# Fitting a nanobody to a bacterial PE-PGRS protein

How can one binder satisfy exposed backbone, acidic side chains and nonpolar patches all at once? That is the problem at this site on a bacterial PE-PGRS family protein, where a strand, an aspartate-bearing loop and the end of a helix lie close together. Covering such a surface displaces water, and buried polar groups need new partners.

Target sequence: MITVNVKPGSKKGPLVQTHDDGTLTIYVPERAVDGKANEAVTKLLAAHLGVPKSRLELVSGATARVKRFRVTP

Starting nanobody (VHH): EVQLVESGGGLVQPGGSLRLSCAASGFSFRFLHMSWVRQAPGKGLEWIGRIFVLGRTKYNPSLQSLVTISRDNSKNTLYLQMNSLRAEDTATYYCAREPGIGGGMDYWGQGTTVTVSS

All structures and effects here come from computational assessment of the interface, not from experiment. Numbering is sequential along each chain and follows no antibody scheme. Every change is made in the binder, on the best design so far, called the incumbent.

## Mutant 1

Q: What does S28N do in CDR1?

A: S28N is predicted to be harmless but no improvement, so it is not kept. Serine hydrogen-bonds to the backbone of target D20 and D21, whereas asparagine bonds only to D20. The salt bridge from binder R97 to D20 also goes, perhaps offset by new packing of binder F31 against both aspartates.

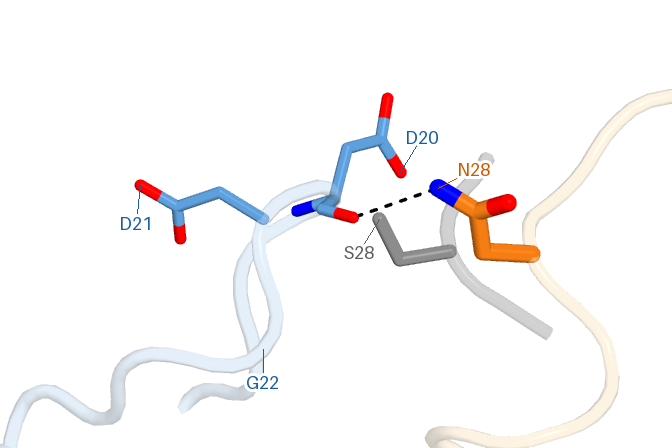
S28N beside target D20, D21 and G22, with the old side chain gray, the new one orange and target residues blue. Dashes in these pictures mark polar contacts in a single prediction; the text counts only contacts that most of the models share.

## Mutant 2

Q: How does F27L+F52W, spanning CDR1 and CDR2, fare?

A: F27L+F52W is predicted to diminish binding. In the incumbent, binder F27 rests against target D20, while binder F52 grazes target A47 and H48. The mutant cannot be placed reliably, so contacts offer no explanation, and neither change can be blamed alone.

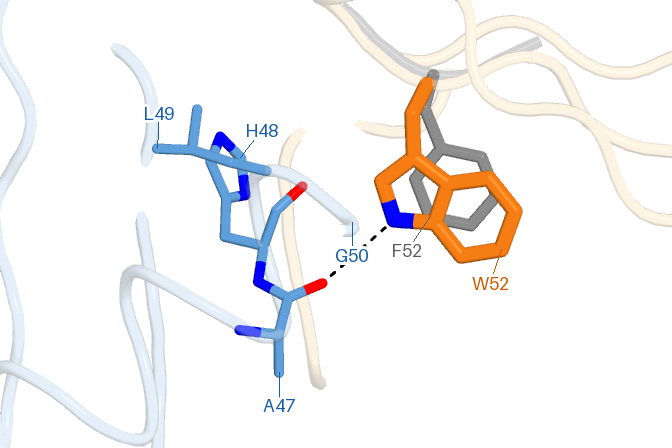
F52W near target A47, H48, L49 and G50.

## Mutant 3

Q: What follows when G100M adds a side chain in CDR3?

A: G100M is predicted to be harmful. The glycine only brushes target V16 and H48, and the mutant has no dependable modelled position. Methionine may lack room, or the loop may need glycine's backbone freedom.

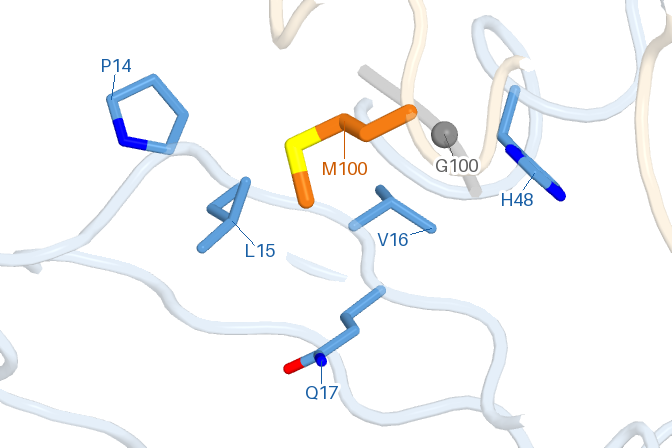
G100M, laid onto the incumbent's pose, near target P14, L15, V16, Q17 and H48.

## Mutant 4

Q: F52H exchanges one ring for another. With what effect?

A: The F52H mutant is predicted to bind worse. Phenylalanine makes only glancing contact with target A47 and H48, yet the smaller, more polar histidine is no substitute. Without a trustworthy placement, the cause stays open.

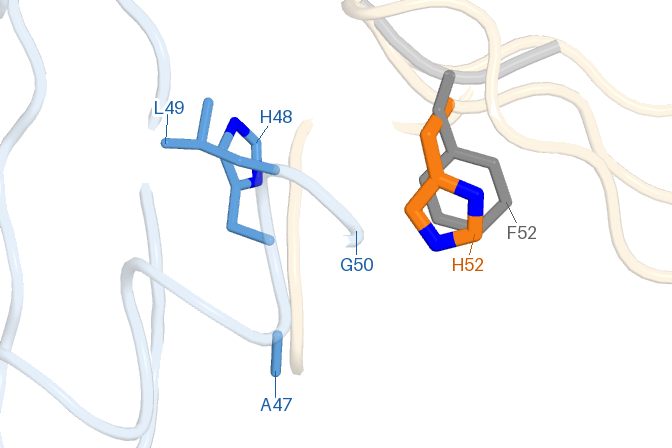
F52H near target A47, H48, L49 and G50.

## Mutant 5

Q: How does the complex respond to I101F in CDR3?

A: I101F is predicted to destabilize the complex. Isoleucine nestles among target V16, L44, A47 and H48, and its backbone hydrogen-bonds to that of V16. The mutant's arrangement is uncertain, but a broad, rigid ring plausibly fits this niche less well.

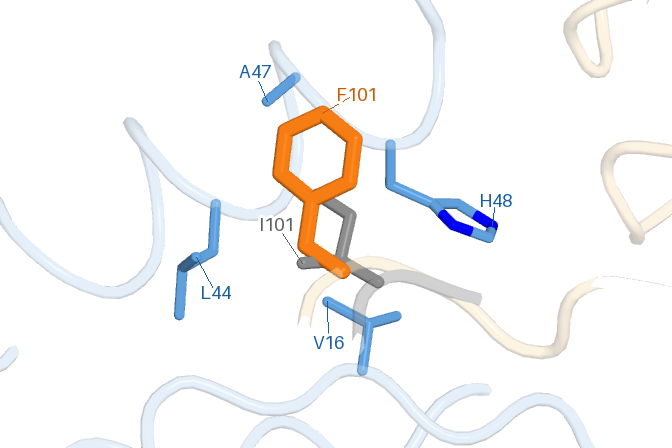
I101F among target V16, L44, A47 and H48.

## Mutant 6

Q: What comes of L32F in CDR1?

A: L32F is predicted to boost binding, and this mutant becomes the incumbent. Leucine touches only target T18, while phenylalanine extends across T18, H19 and D20. Its flat face probably covers more of the surface where the strand runs into the loop.

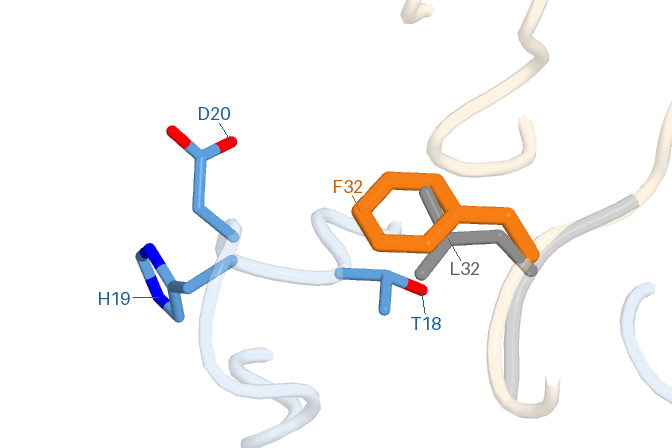
L32F beside target T18, H19 and D20.

## Mutant 7

Q: What happens when I101P puts proline in CDR3?

A: I101P is predicted to be damaging. Packing shrinks to target H48 alone, and the backbone bond to target V16 disappears, as expected for a residue with no amide hydrogen. Binder H33 also loses a hydrogen bond to H48. Both backbone and side chain seem to matter at position 101.

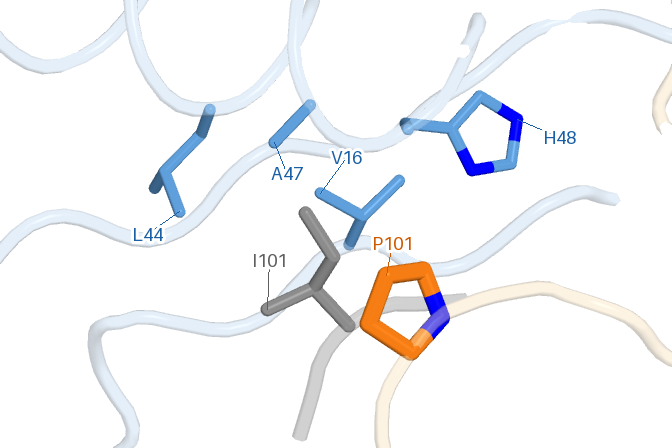
I101P among target V16, L44, A47 and H48.

## Mutant 8

Q: What is the effect of H33I in CDR1?

A: H33I is predicted to boost binding greatly and joins L32F in the incumbent. Isoleucine gives up histidine's hydrogen bonds to target H48 but still lies against it. Meanwhile, binder F52 settles onto target A47, and binder V53 onto target H48 and L49. The lost bonds may have been worth less than this closer CDR2 fit.

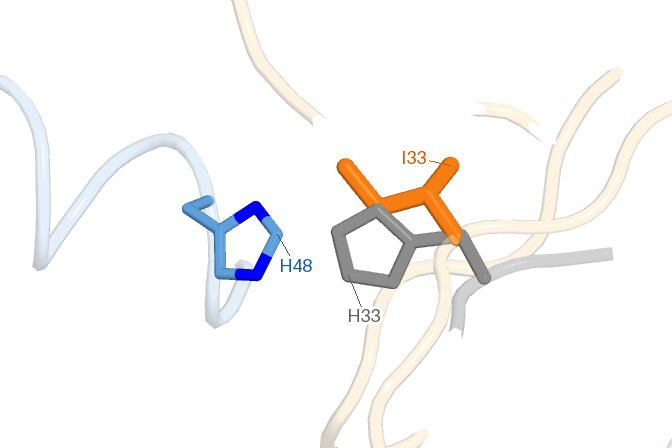
H33I beside target H48.

## Mutant 9

Q: How does S28N+I33Y compare with the incumbent?

A: S28N+I33Y is predicted to bind much worse. Tyrosine hydrogen-bonds to the backbone of target A47 and H48, but binder F52 leaves A47. Asparagine retains the backbone bond to target D20. Since S28N was neutral earlier, tyrosine is the likelier cause, although it is not tested alone.

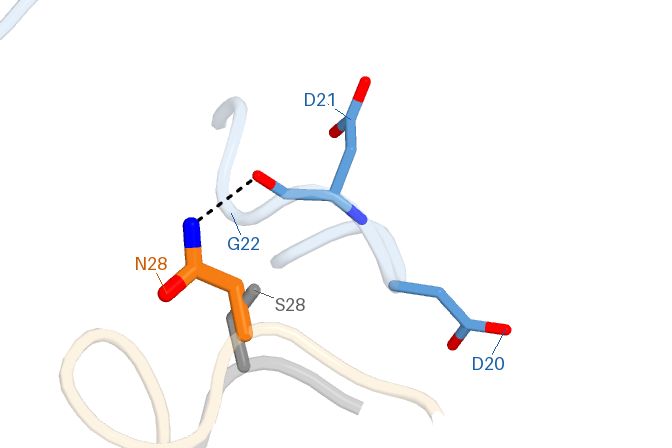
S28N beside target D20, D21 and G22.

## Mutant 10

Q: What does S28F+F52V do?

A: S28F+F52V is predicted to destabilize the complex severely. Binder F28 keeps the backbone bond to target D20 but lacks serine's side-chain bonds. Valine meets target L49 instead of A47 and G50, and binder L54 loses target V51. A new backbone bond from binder G100 to target V16 evidently cannot compensate. Either change could be responsible.

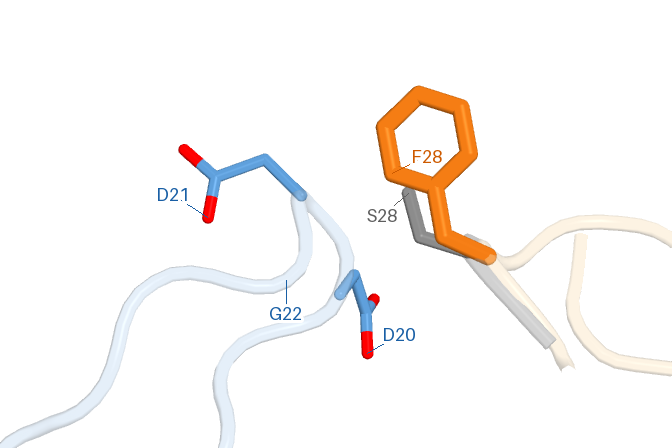
S28F beside target D20, D21 and G22.

## Mutant 11

Q: F32R places a positive charge near the acidic loop. What results?

A: F32R is predicted to be very harmful. Arginine forms a salt bridge with target D20 and bonds to the backbone of T18, but loses the ring's packing against H19 and D20. Binder F27 and S28 also lose packing against that loop. An exposed charge pair probably cannot repay the lost fit.

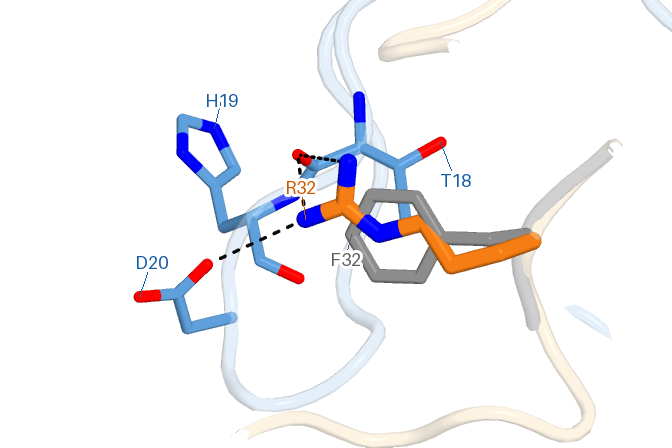
F32R beside target T18, H19 and D20.

## Mutant 12

Q: What about arginine at another CDR1 position, in S28R?

A: S28R is predicted to be tolerated, without displacing the incumbent. Serine's side-chain bonds vanish, and arginine leans on target D21 and G22 with no salt bridge. The backbone bond to target D20 survives, and the hydroxyl appears dispensable.

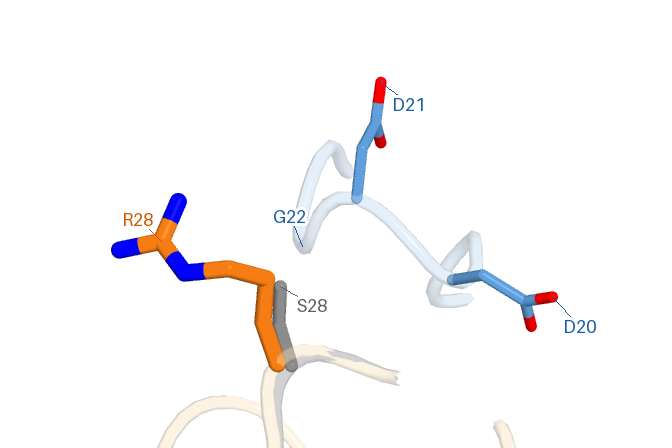
S28R beside target D20, D21 and G22.

## Mutant 13

Q: How does I33K fare?

A: I33K is predicted to leave binding about level, so isoleucine stays. Lysine still rests on target H48, while binder F52 shifts from target A47 to H48 and L49, replacing binder V53 there. Lysine's methylene chain may mimic isoleucine in a way that the histidine and tyrosine rings cannot.

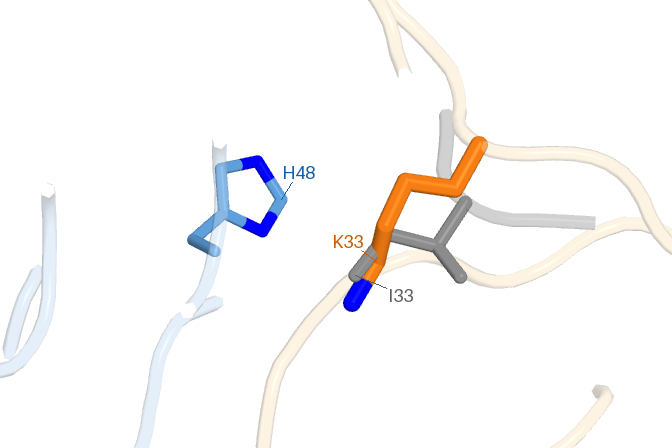
I33K beside target H48.

## Mutant 14

Q: What does F52I do in CDR2?

A: F52I is predicted to diminish binding. Like valine, isoleucine contacts target L49 in place of A47 and G50, though here binder L54 gains target V71. Nonpolar character alone seems insufficient, and phenylalanine's shape may suit the end of the helix.

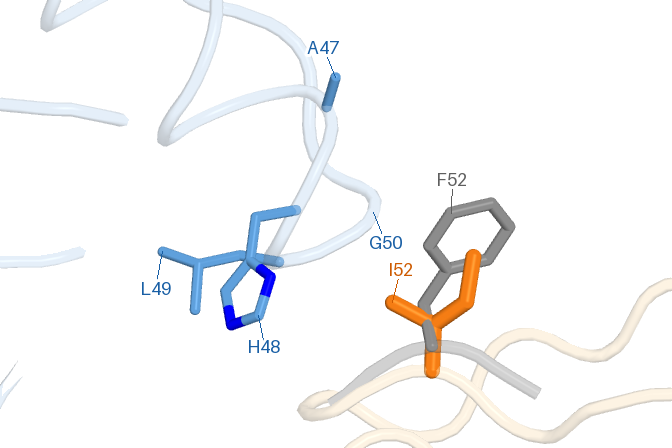
F52I near target A47, H48, L49 and G50.

## Mutant 15

Q: What is the outcome of L54F, also in CDR2?

A: L54F is predicted to be harmless, and is not carried forward. The ring adds target V71 to leucine's contacts with L49 and V51, but the backbone bond to L49 is lost and neighboring CDR2 contacts shift. Gains and losses appear to cancel.

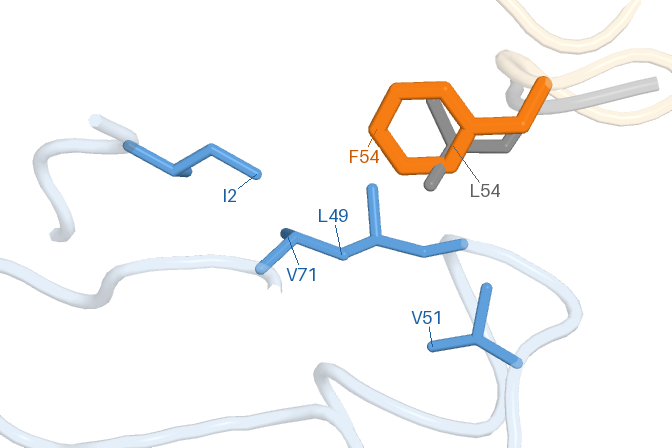
L54F among target I2, L49, V51 and V71.

## Mutant 16

Q: G102A adds a methyl group to CDR3. With what result?

A: G102A is predicted to be tolerated, leaving the incumbent in place. Glycine skims target P14 and L15, and alanine makes firmer contact with L15. There seems to be room for a methyl group but little reward.

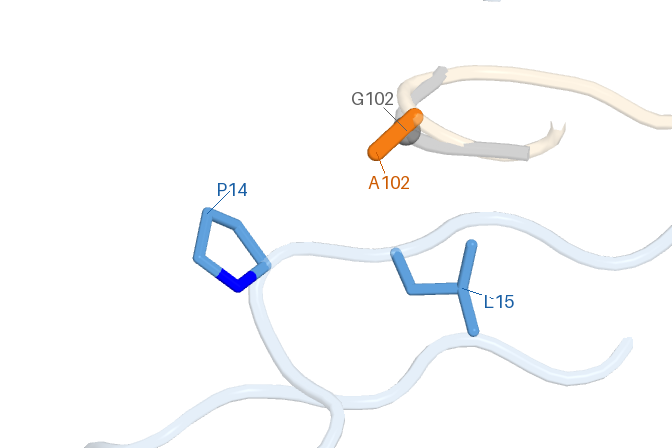
G102A near target P14 and L15.

## Mutant 17

Q: How does S28A+P99E, spanning CDR1 and CDR3, perform?

A: S28A+P99E is predicted to be advantageous, and both changes enter the incumbent. Alanine keeps the backbone bond to target D20 and the packing against D21, while glutamate preserves proline's backbone bonds to target T18. Serine's side-chain bonds go, and binder I101 loses target L44. These contacts do not explain the gain, and neither change can claim it alone.

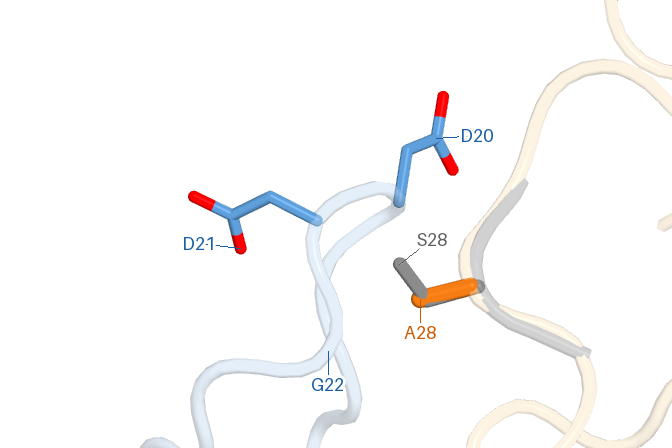
S28A beside target D20, D21 and G22.

## Mutant 18

Q: What happens with the polar change G100Q?

A: G100Q is predicted to be highly damaging. Glutamine reaches target L15, but the backbone bonds from binder E99 to target T18 and from binder I101 to target V16 are lost. Together with G100M, this suggests that glycine lets CDR3 lie close along the target strand.

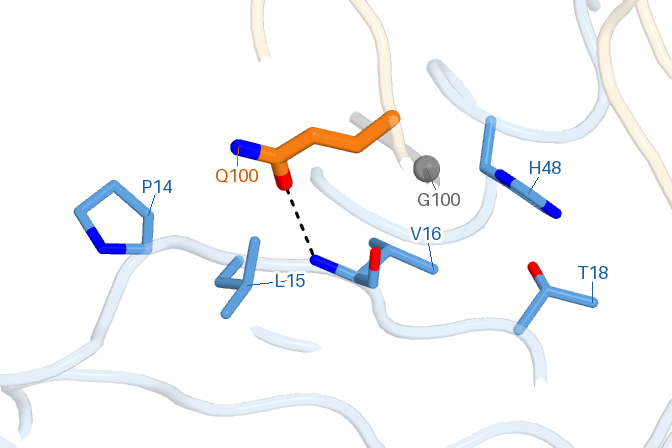
G100Q near target P14, L15, V16, T18 and H48.

## Mutant 19

Q: What does L54Y do?

A: L54Y is predicted to bind about as well as the incumbent and is not adopted. Tyrosine keeps the backbone bond to target L49 and adds target V71. Binder V53 loses target H48, and binder I101 trades target V16 for L44. As with L54F, extra reach brings no net gain.

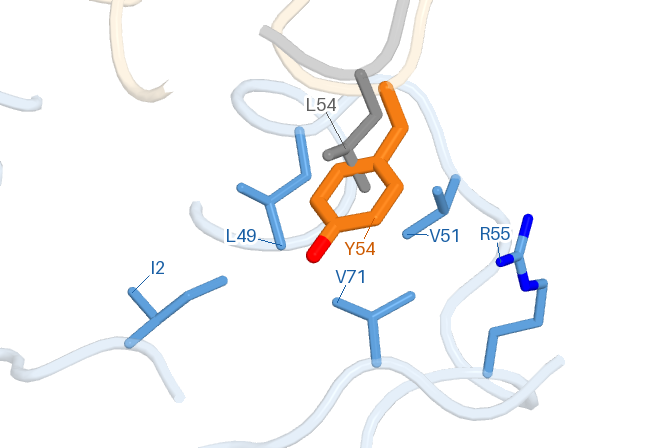
L54Y among target I2, L49, V51, R55 and V71.

## The best design and what the target wants

The best design is mutant 17, which carries S28A+L32F+H33I+P99E. It is predicted to bind far better than the start, and its interface is modelled with confidence.

Final sequence: EVQLVESGGGLVQPGGSLRLSCAASGFAFRFFIMSWVRQAPGKGLEWIGRIFVLGRTKYNPSLQSLVTISRDNSKNTLYLQMNSLRAEDTATYYCAREEGIGGGMDYWGQGTTVTVSS

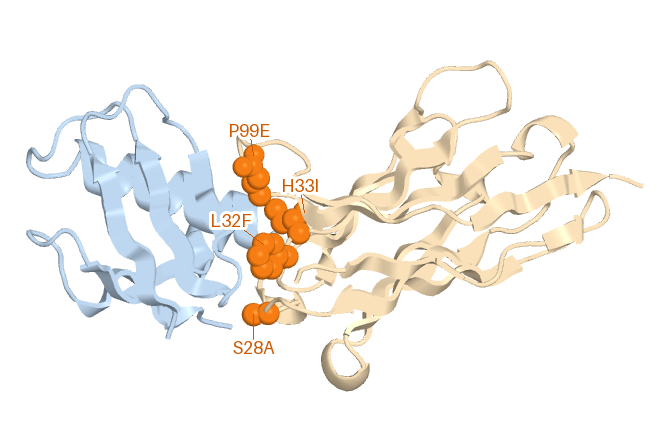
The whole final complex, with the target pale blue, the binder pale orange and side chains that differ from the start as orange spheres.

Along the target strand, the predictions favor backbone pairing from binder positions 99 and 101 to target T18 and V16. They prefer glycine at 100, and isoleucine at 101 to reach the helix.

At the acidic loop, they favor binder F32 spread over target T18, H19 and D20, with binder R97 supplying the salt bridge. Binder position 28 accepts several side chains, and alanine there is favored together with glutamate at 99.

Around target A47 to V51, they favor a nonaromatic chain, isoleucine or lysine, at binder position 33 and phenylalanine at 52. Binder V53 adds packing, and either leucine or an aromatic ring serves at 54.

The predictions argue against long side chains at binder position 100, proline or phenylalanine at 101, arginine at 32 and replacement of F52. On this surface, a new hydrogen bond or salt bridge is not expected to pay if it costs close packing.